The target is a DUF1659 domain-containing protein from Bacillaceae.

Target sequence: MDIRIEYKLFKNVGGTLIAEKFNRFEVITVRNDLDPNSPEGTDEIKTELAEVIGEPKSNIKLINDYPV

Starting nanobody, numbered sequentially: QVQLQESGGGLVQAGESLRLSCAASGGTSSIKIMGWFRQAPGKEREFVASIGLSDGITYAMDFVKGRFTISRDNSKNTLYLQMNSLKPEDTAVYYCAALLEETMTLRAKFWDYWGQGTQVTVSS

Predicted structure:
Amino acid sequence: MDIRIEYKLFKNVGGTLIAEKFNRFEVITVRNDLDPNSPEGTDEIKTELAEVIGEPKSNIKLINDYPV
Amino acid sequence: QVQLQESGGGLVQAGESLRLSCAASGGTSSIKIMGWFRQAPGKEREFVASIGLSDGITYAMDFVKGRFTISRDNSKNTLYLQMNSLKPEDTAVYYCAALLEETMTLRAKFWDYWGQGTQVTVSS
């Protein structure tokens, strides 16, 4: 299934991870039975986002998910 | 049971500084992350900054822009928030929070323990 993820990206600035001012959105494809509110679902979403956008998984913090 | 107690809030003028403290007591060995949230009148509680207790990794929101510095005193289980160059929009109740999970989250409802809050009021 496709889902639209709203997230904060953090960037390393002088040893501190600082959030970008504006939220980011990305549409990703995940398994049909994924629960975005579970620890496993959250981790799978962050893993996919990290690969798609080319950022470390630890820099990504989820805000919301939306149907596509 | 973990207990968190904030102090150091008050009324200041724009451009001034405050230092908030949070003393942690009880079962503090289980805490993985400590952080600060704030809640302005009529708004939801929002993440400000956090520090990982074992790895020292620090997250901060963009609105702090180097004005706020989170730190801790390892020997006393005390978390600090140094707030410089305060602005009226920083007016809020500031909450200390603790997370028993190693992965930081912006969502306040997933944090495990909370202080009672300390009021910070910045006048123009």
């Amino acid at each position: 299934m496709d889902i639209r993820i709203e997230y904060k990206l953090f960037k390393n600035v002088g040893g501190t991870l600082i959030a970008e001012k504006f939220n980011r959105f990305e549409v990703i494809t995940v398994r049909n039975d994924l629960d975005p509110n579970s620890p496993e679902g959250t981790d799978e979403i962050k893993t996919e986002l990290a690969e798609v956008i080319g950022e470390p998984k630890s820099n990504i913090k989820l805000i919301n998910d939306y149907p596509v | 049971q973990v207990q968190l107690q904030e102090s150091g809030g008050g009324l200041v003028q724009a451009g001034e500084s405050l230092r908030l403290s949070c003393a942690a007591s009880g079962g503090t060995s289980s805490i993985k992350i400590m952080g600060w949230f704030r809640q302005a009148p009529g708004k939801e509680r929002e993440f400000v900054a956090s520090i990982g207790l074992s790895d020292g990794i620090t997250y901060a929101m963009d609105f702090v822009k180097g004005r706020f510095t989170i730190s801790r005193d390892n020997s006393k289980n005390t978390l600090y928030l140094q707030m410089n160059s305060l602005k009226p929009e920083d007016t809020a109740v500031y909450y200390c929070a603790a997370l028993l999970e190693e992965t930081m989250t912006l969502r306040a409802k997933f944090w495990d323990y909370w202080g009672q809050g300390t009021q910070v009021t910045v006048s123009s």

None of these binders has been made or tested; their structures and binding effects are all predictions.

## R107S

Would R107S be a step backward for this binder?

Prediction: Yes, binding worsens sharply. The binder's Arg107, in CDR3, only grazes target Asn37, Leu62 and Ile63, yet serine leaves no reliable bound pose. Such light contacts don't explain so large a loss.

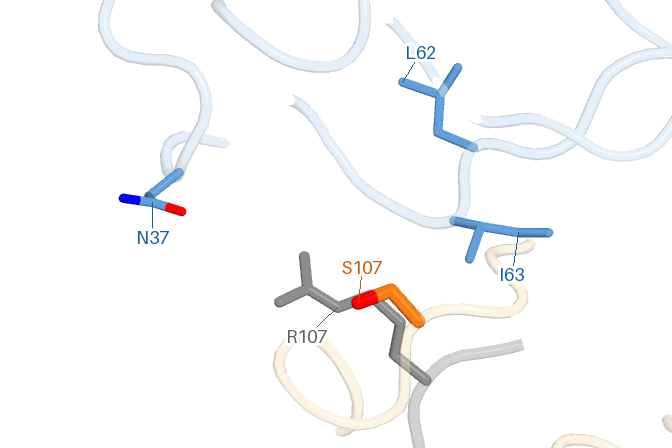
R107S beside target Asn37, Leu62 and Ile63, with the old side chain gray, the new one orange and target residues blue. These views use one predicted model apiece and draw its polar contacts as dashes; the description keeps to bonds found in a majority of the models.

## I57L/Y59H

True or false: I57L/Y59H, in CDR2, weakens the binder.

Prediction: True, it becomes weaker. Leu57 sits more snugly against target Leu17, and binder Arg107 gains a hydrogen bond to target Thr42. His59 still touches target Phe10 and Leu17, but loses tyrosine's packing against Lys61 and its hydrogen bond to the Ser58 backbone. Those losses may outweigh the gains.

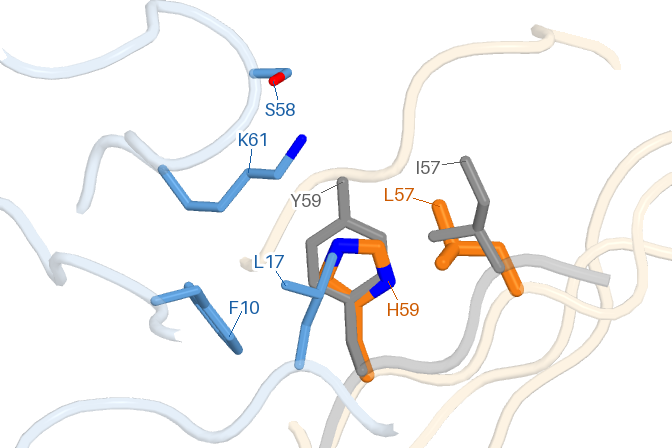
I57L/Y59H with target Phe10, Leu17, Ser58 and Lys61.

## I57L/L106D

Is I57L/L106D positive, negative or null for affinity?

Prediction: Strongly negative, most likely. No convincing complex forms. In the incumbent, the best design so far, CDR3's Leu106 rests against target Lys8, Phe10 and Lys61. Losing that packing is a plausible cause, though this mutant cannot separate the two mutations.

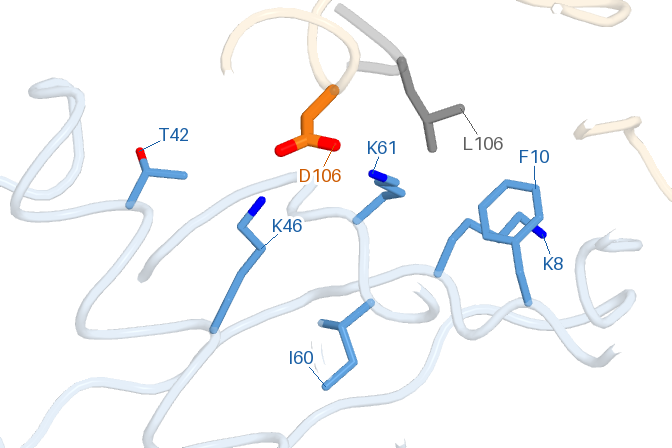
L106D, laid onto the earlier design's pose, near target Lys8, Phe10 and Lys61.

## Y59I

Does Y59I favor or disfavor binding?

Prediction: It heavily disfavors binding. The nanobody can no longer be placed with confidence. Isoleucine is hydrophobic but has neither ring nor hydroxyl, so greasiness alone seems insufficient beside target Phe10 and Leu17.

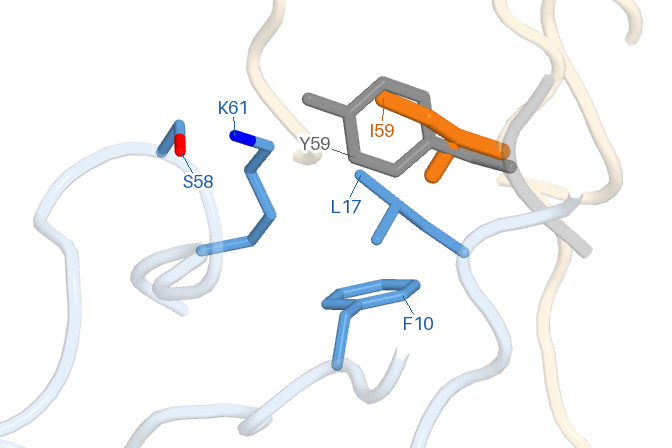
Y59I with target Phe10, Leu17, Ser58 and Lys61.

## L106D

Would L106D alone set the binder back?

Prediction: Yes, a long way. Again there is no dependable pose, so L106D does this without help from I57L. Aspartate might look like a partner for target Lys8 and Lys61, but their hydrocarbon stems, together with Phe10, probably make a surface better suited to leucine.

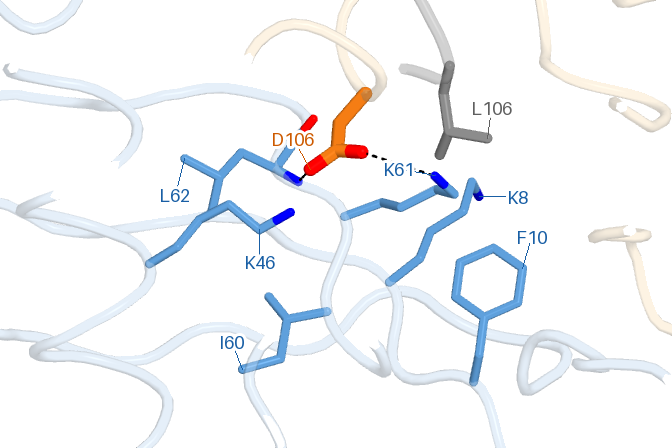
L106D near target Lys8, Phe10 and Lys61.

## R107I

True or false: R107I makes this a weaker binder.

Prediction: True, binding weakens. Ile107 brushes target Leu62 and gives up arginine's light contacts with Asn37 and Ile63. It costs less than serine does, but both results hint that length or positive charge matters here.

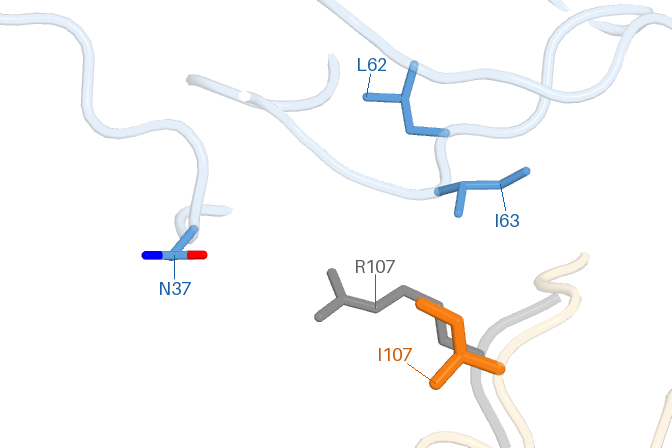
R107I with target Asn37, Leu62 and Ile63.

## Y59R/T103A

How does Y59R/T103A rate for affinity: positive, negative or null?

Prediction: Very negative, most likely. No trustworthy pose emerges. Arginine puts a flexible, charged chain where the binder's tyrosine meets target Phe10, Leu17 and Lys61. CDR3's Thr103 only skims target Lys46 and Lys61, making Y59R the likelier culprit, though it isn't isolated.

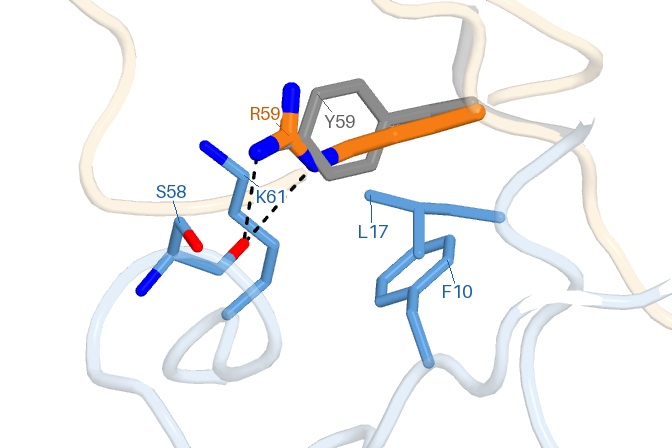
Y59R with target Phe10, Leu17, Ser58 and Lys61.

## Y59P

Is binding favored or disfavored by Y59P?

Prediction: Strongly disfavored. The mutant finds no clear seat on the target. Proline removes the aromatic ring and may also distort neighboring Thr58 and Ala60, whose backbones hydrogen-bond to the target strand carrying Leu17.

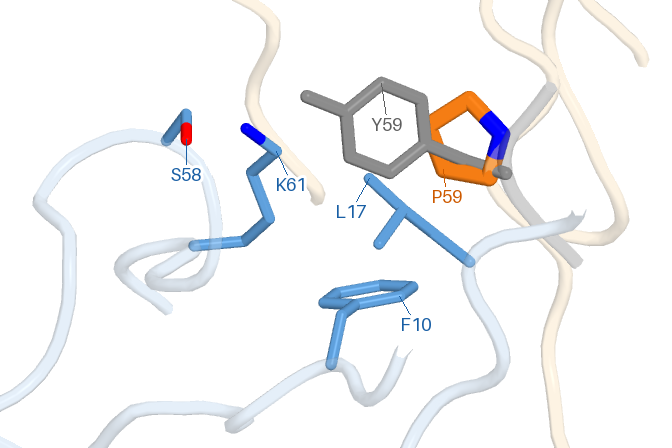
Y59P with target Phe10, Leu17, Ser58 and Lys61.

## T103Y

Would T103Y be a step backward?

Prediction: Yes, binding worsens. Threonine's faint contacts with target Lys46 and Lys61 disappear, and Tyr103 finds no lasting partner. The ring apparently has nowhere useful to sit. The starting design remains the incumbent.

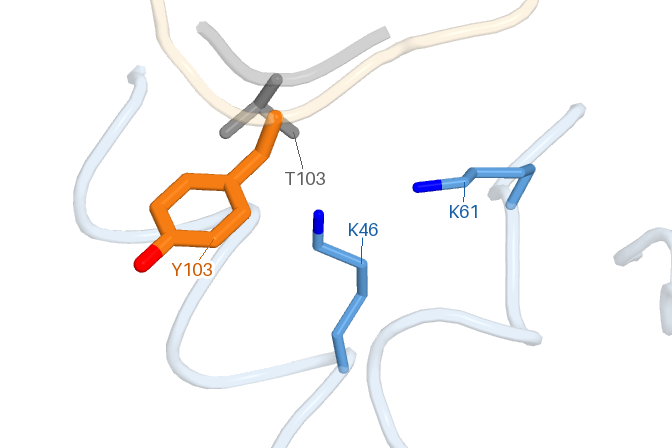
T103Y with target Lys46 and Lys61.

## T58R/T103N

True or false: T58R/T103N loosens the binder's hold.

Prediction: False, it becomes a stronger binder, and both mutations carry forward in the new incumbent. Like threonine, CDR2's Arg58 lies against target Thr16 and pairs backbone to backbone with Leu17. Asn103 grazes target Lys46 but no longer Lys61. These contacts don't explain the gain, and neither mutation can take the credit alone.

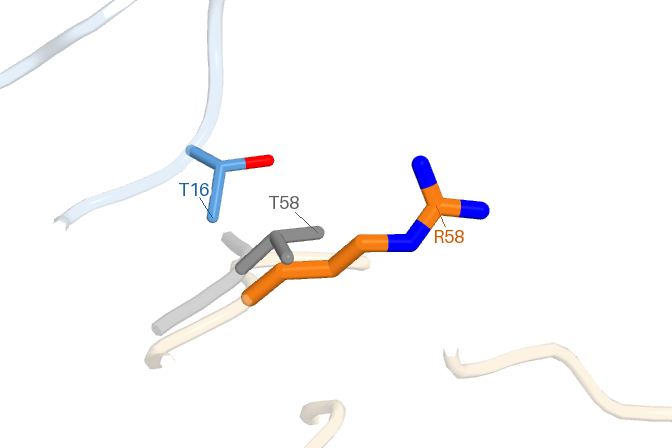
T58R with target Thr16.

## M104G/F110R

Is M104G/F110R, in CDR3, positive, negative or null for affinity?

Prediction: Negative, most likely. The binder's Met104 holds target Lys61 through packing and a backbone hydrogen bond, whereas glycine only brushes Lys46 and Lys61. Binder position 110 trades packing against target Asn37 for a hydrogen bond to Thr42. Either change could contribute.

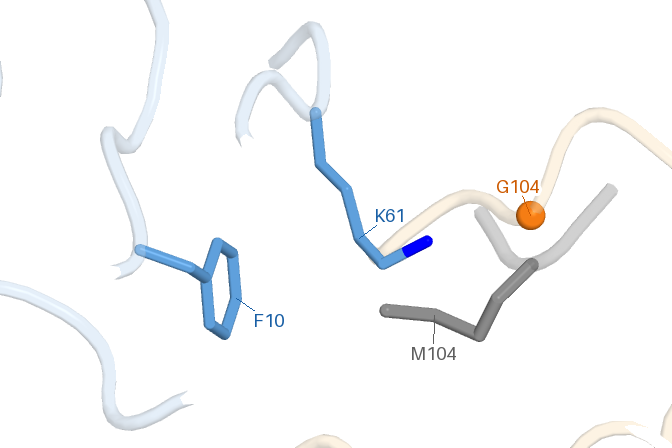
M104G with target Phe10 and Lys61.

## L100I/F110R

Does L100I/F110R favor or disfavor binding?

Prediction: It does neither, and the incumbent stays. CDR3 position 100 has no persistent target contact with either side chain, and Arg110 loses phenylalanine's packing against target Asn37. That contact looks dispensable, which points tentatively to M104G as the previous mutant's problem.

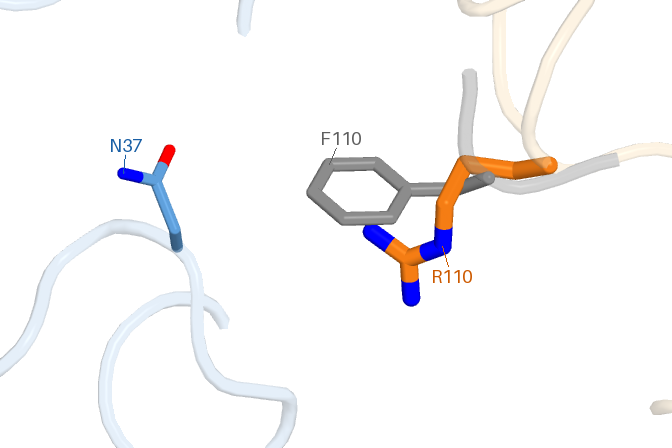
F110R with target Asn37.

## R107K

Would R107K set this binder back?

Prediction: No, it is a step forward, and R107K joins the incumbent. Arg107, which in the T58R/T103N design hydrogen-bonds to target Asn37, gives way to a lysine lying against Ile63. Unlike serine or isoleucine, lysine keeps both reach and positive charge, and its slimmer tip may let it settle onto that hydrophobic residue.

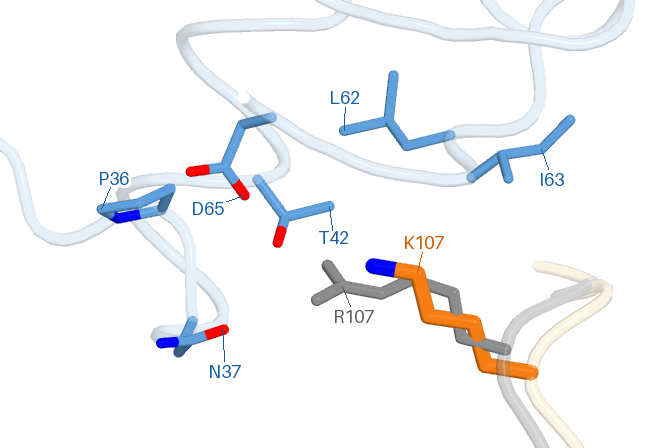
R107K near target Asn37, Leu62, Ile63 and Asp65.

## M104F

True or false: M104F makes the binder weaker.

Prediction: True, much weaker. Phe104 still leans on target Lys61, but the backbone hydrogen bond is gone, and a new bond from binder Asn103 to target Lys46 doesn't compensate. The rigid ring may keep the backbone from sitting where flexible methionine allows.

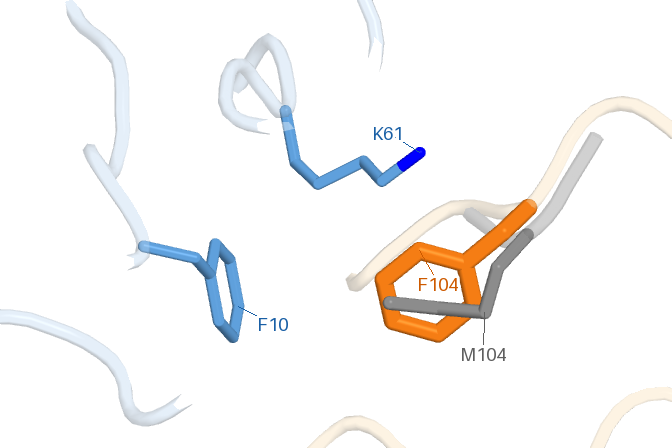
M104F with target Phe10 and Lys61.

## M104F/F110R

Positive, negative or null: what does M104F/F110R do for affinity?

Prediction: Strongly negative, most likely. Phe104 again packs against target Lys61 without the backbone bond. Arg110 lightly touches target Asn37 and Thr42, where Phe110 has no stable contact in the incumbent, and binder Met61 now meets target Ala19. Neither addition rescues the mutant.

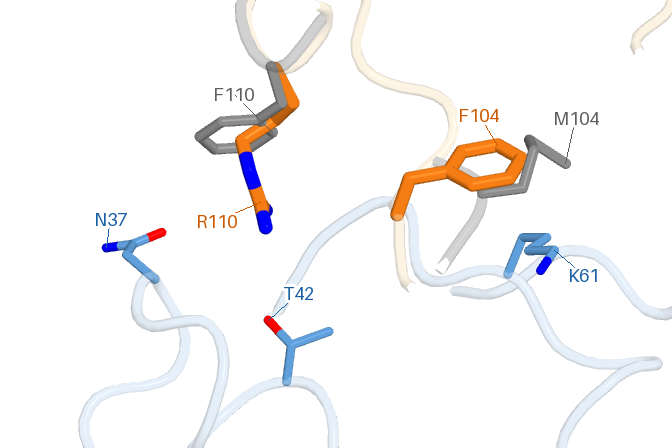
M104F/F110R with target Asn37, Thr42 and Lys61, the old binder laid onto the new pose.

## Y59T

Does Y59T work for or against binding?

Prediction: Heavily against. Thr59 keeps contact with target Phe10 and Leu17 but loses Lys61 and the Ser58 hydrogen bond. Binder Met104 also loses its bond to target Lys61, suggesting that tyrosine helps position that lysine. New contacts from binder Ile57, Arg58 and Met61, to target Leu17, Thr16 and Lys8 respectively, don't make up the difference.

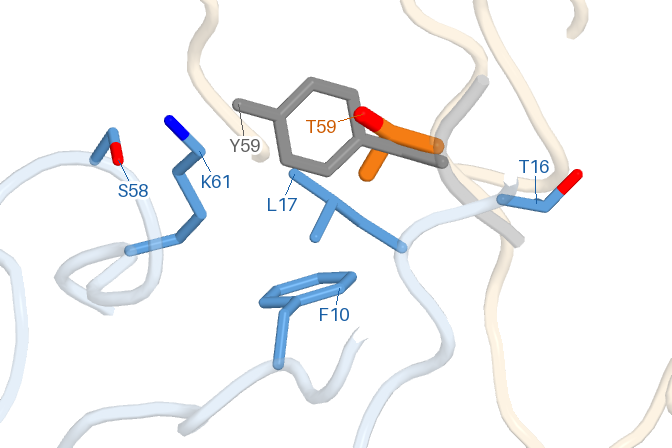
Y59T with target Phe10, Thr16, Leu17, Ser58 and Lys61.

## L106Y

Would L106Y be a step backward?

Prediction: Yes, a large one. Tyr106 keeps target Lys8 and Lys61 and adds Ile63, but loses Phe10. Binder Met104 picks up that phenylalanine and binder Met61 reaches target Ala19, without repairing the damage. Since aspartate also fares badly, the site seems to prefer leucine's compact, nonpolar shape.

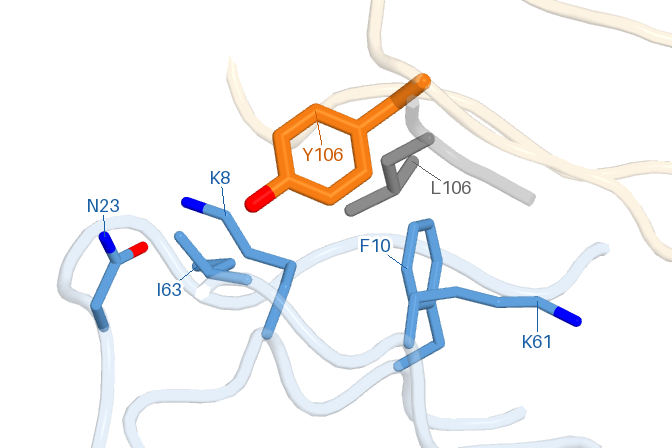
L106Y near target Lys8, Phe10, Lys61 and Ile63.

## Y59G

True or false: Y59G weakens binding.

Prediction: True, and severely. No credible bound pose remains. Glycine offers no side chain to target Phe10, Leu17, Ser58 or Lys61, and its flexibility may loosen the adjacent backbone pairing.

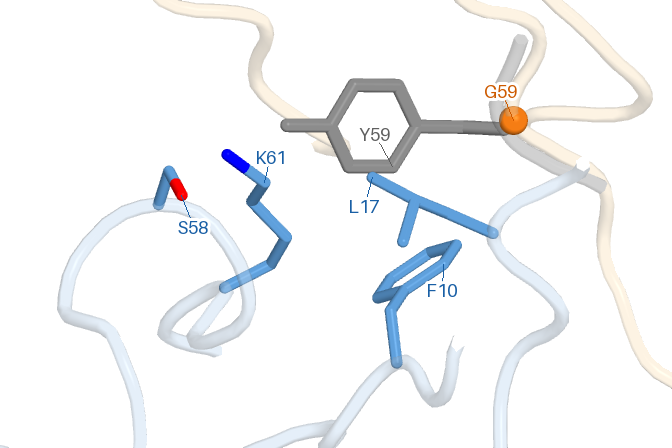
Y59G with target Phe10, Leu17, Ser58 and Lys61.

## What this target wants

The best design overall is T58R/T103N/R107K, with a confidently modelled interface and better predicted binding than the start.

Final sequence: QVQLQESGGGLVQAGESLRLSCAASGGTSSIKIMGWFRQAPGKEREFVASIGLSDGIRYAMDFVKGRFTISRDNSKNTLYLQMNSLKPEDTAVYYCAALLEENMTLKAKFWDYWGQGTQVTVSS

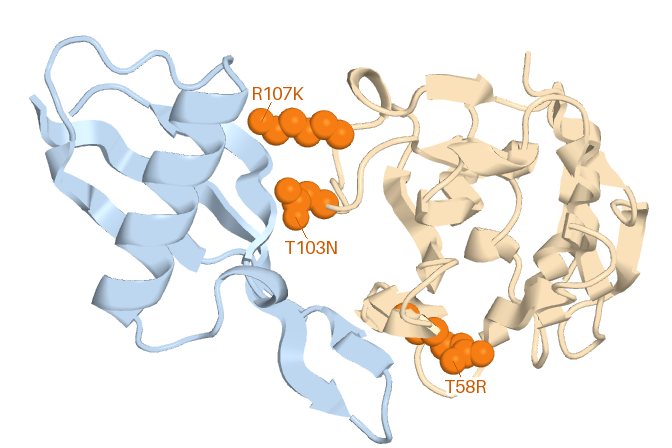
The final complex, with the target pale blue, the binder pale orange and the T58R/T103N/R107K side chains as orange spheres.

The predictions favor a binder that pairs with a target strand and covers the patch around target Phe10 and Lys61. Binder Arg58 and Ala60 supply the pairing, both through backbone hydrogen bonds to target Leu17, and Ala60 to Ala19 as well. Framework residues Asp62 and Lys65 add packing against target Lys21 and Ile18, respectively.

On the patch, the predictions favor keeping three binder side chains. Tyr59 provides an aromatic ring and a hydrogen bond to the target's Ser58 backbone. Flexible Met104 packs against target Lys61 while preserving a backbone bond to it. Leu106 fits a medium-sized hydrophobic group among target Lys8, Phe10 and Lys61. At the edge, a long, positive side chain does best at binder position 107, lysine above arginine, while Arg58 and Asn103 are supported only as a pair.

The predictions argue against replacing the binder's Tyr59, putting an acid or a bulky ring at 106, placing aromatics at 103 or 104, or using a short, uncharged residue at 107. In these mutants, contacts gained elsewhere do not repay the loss of the central ones.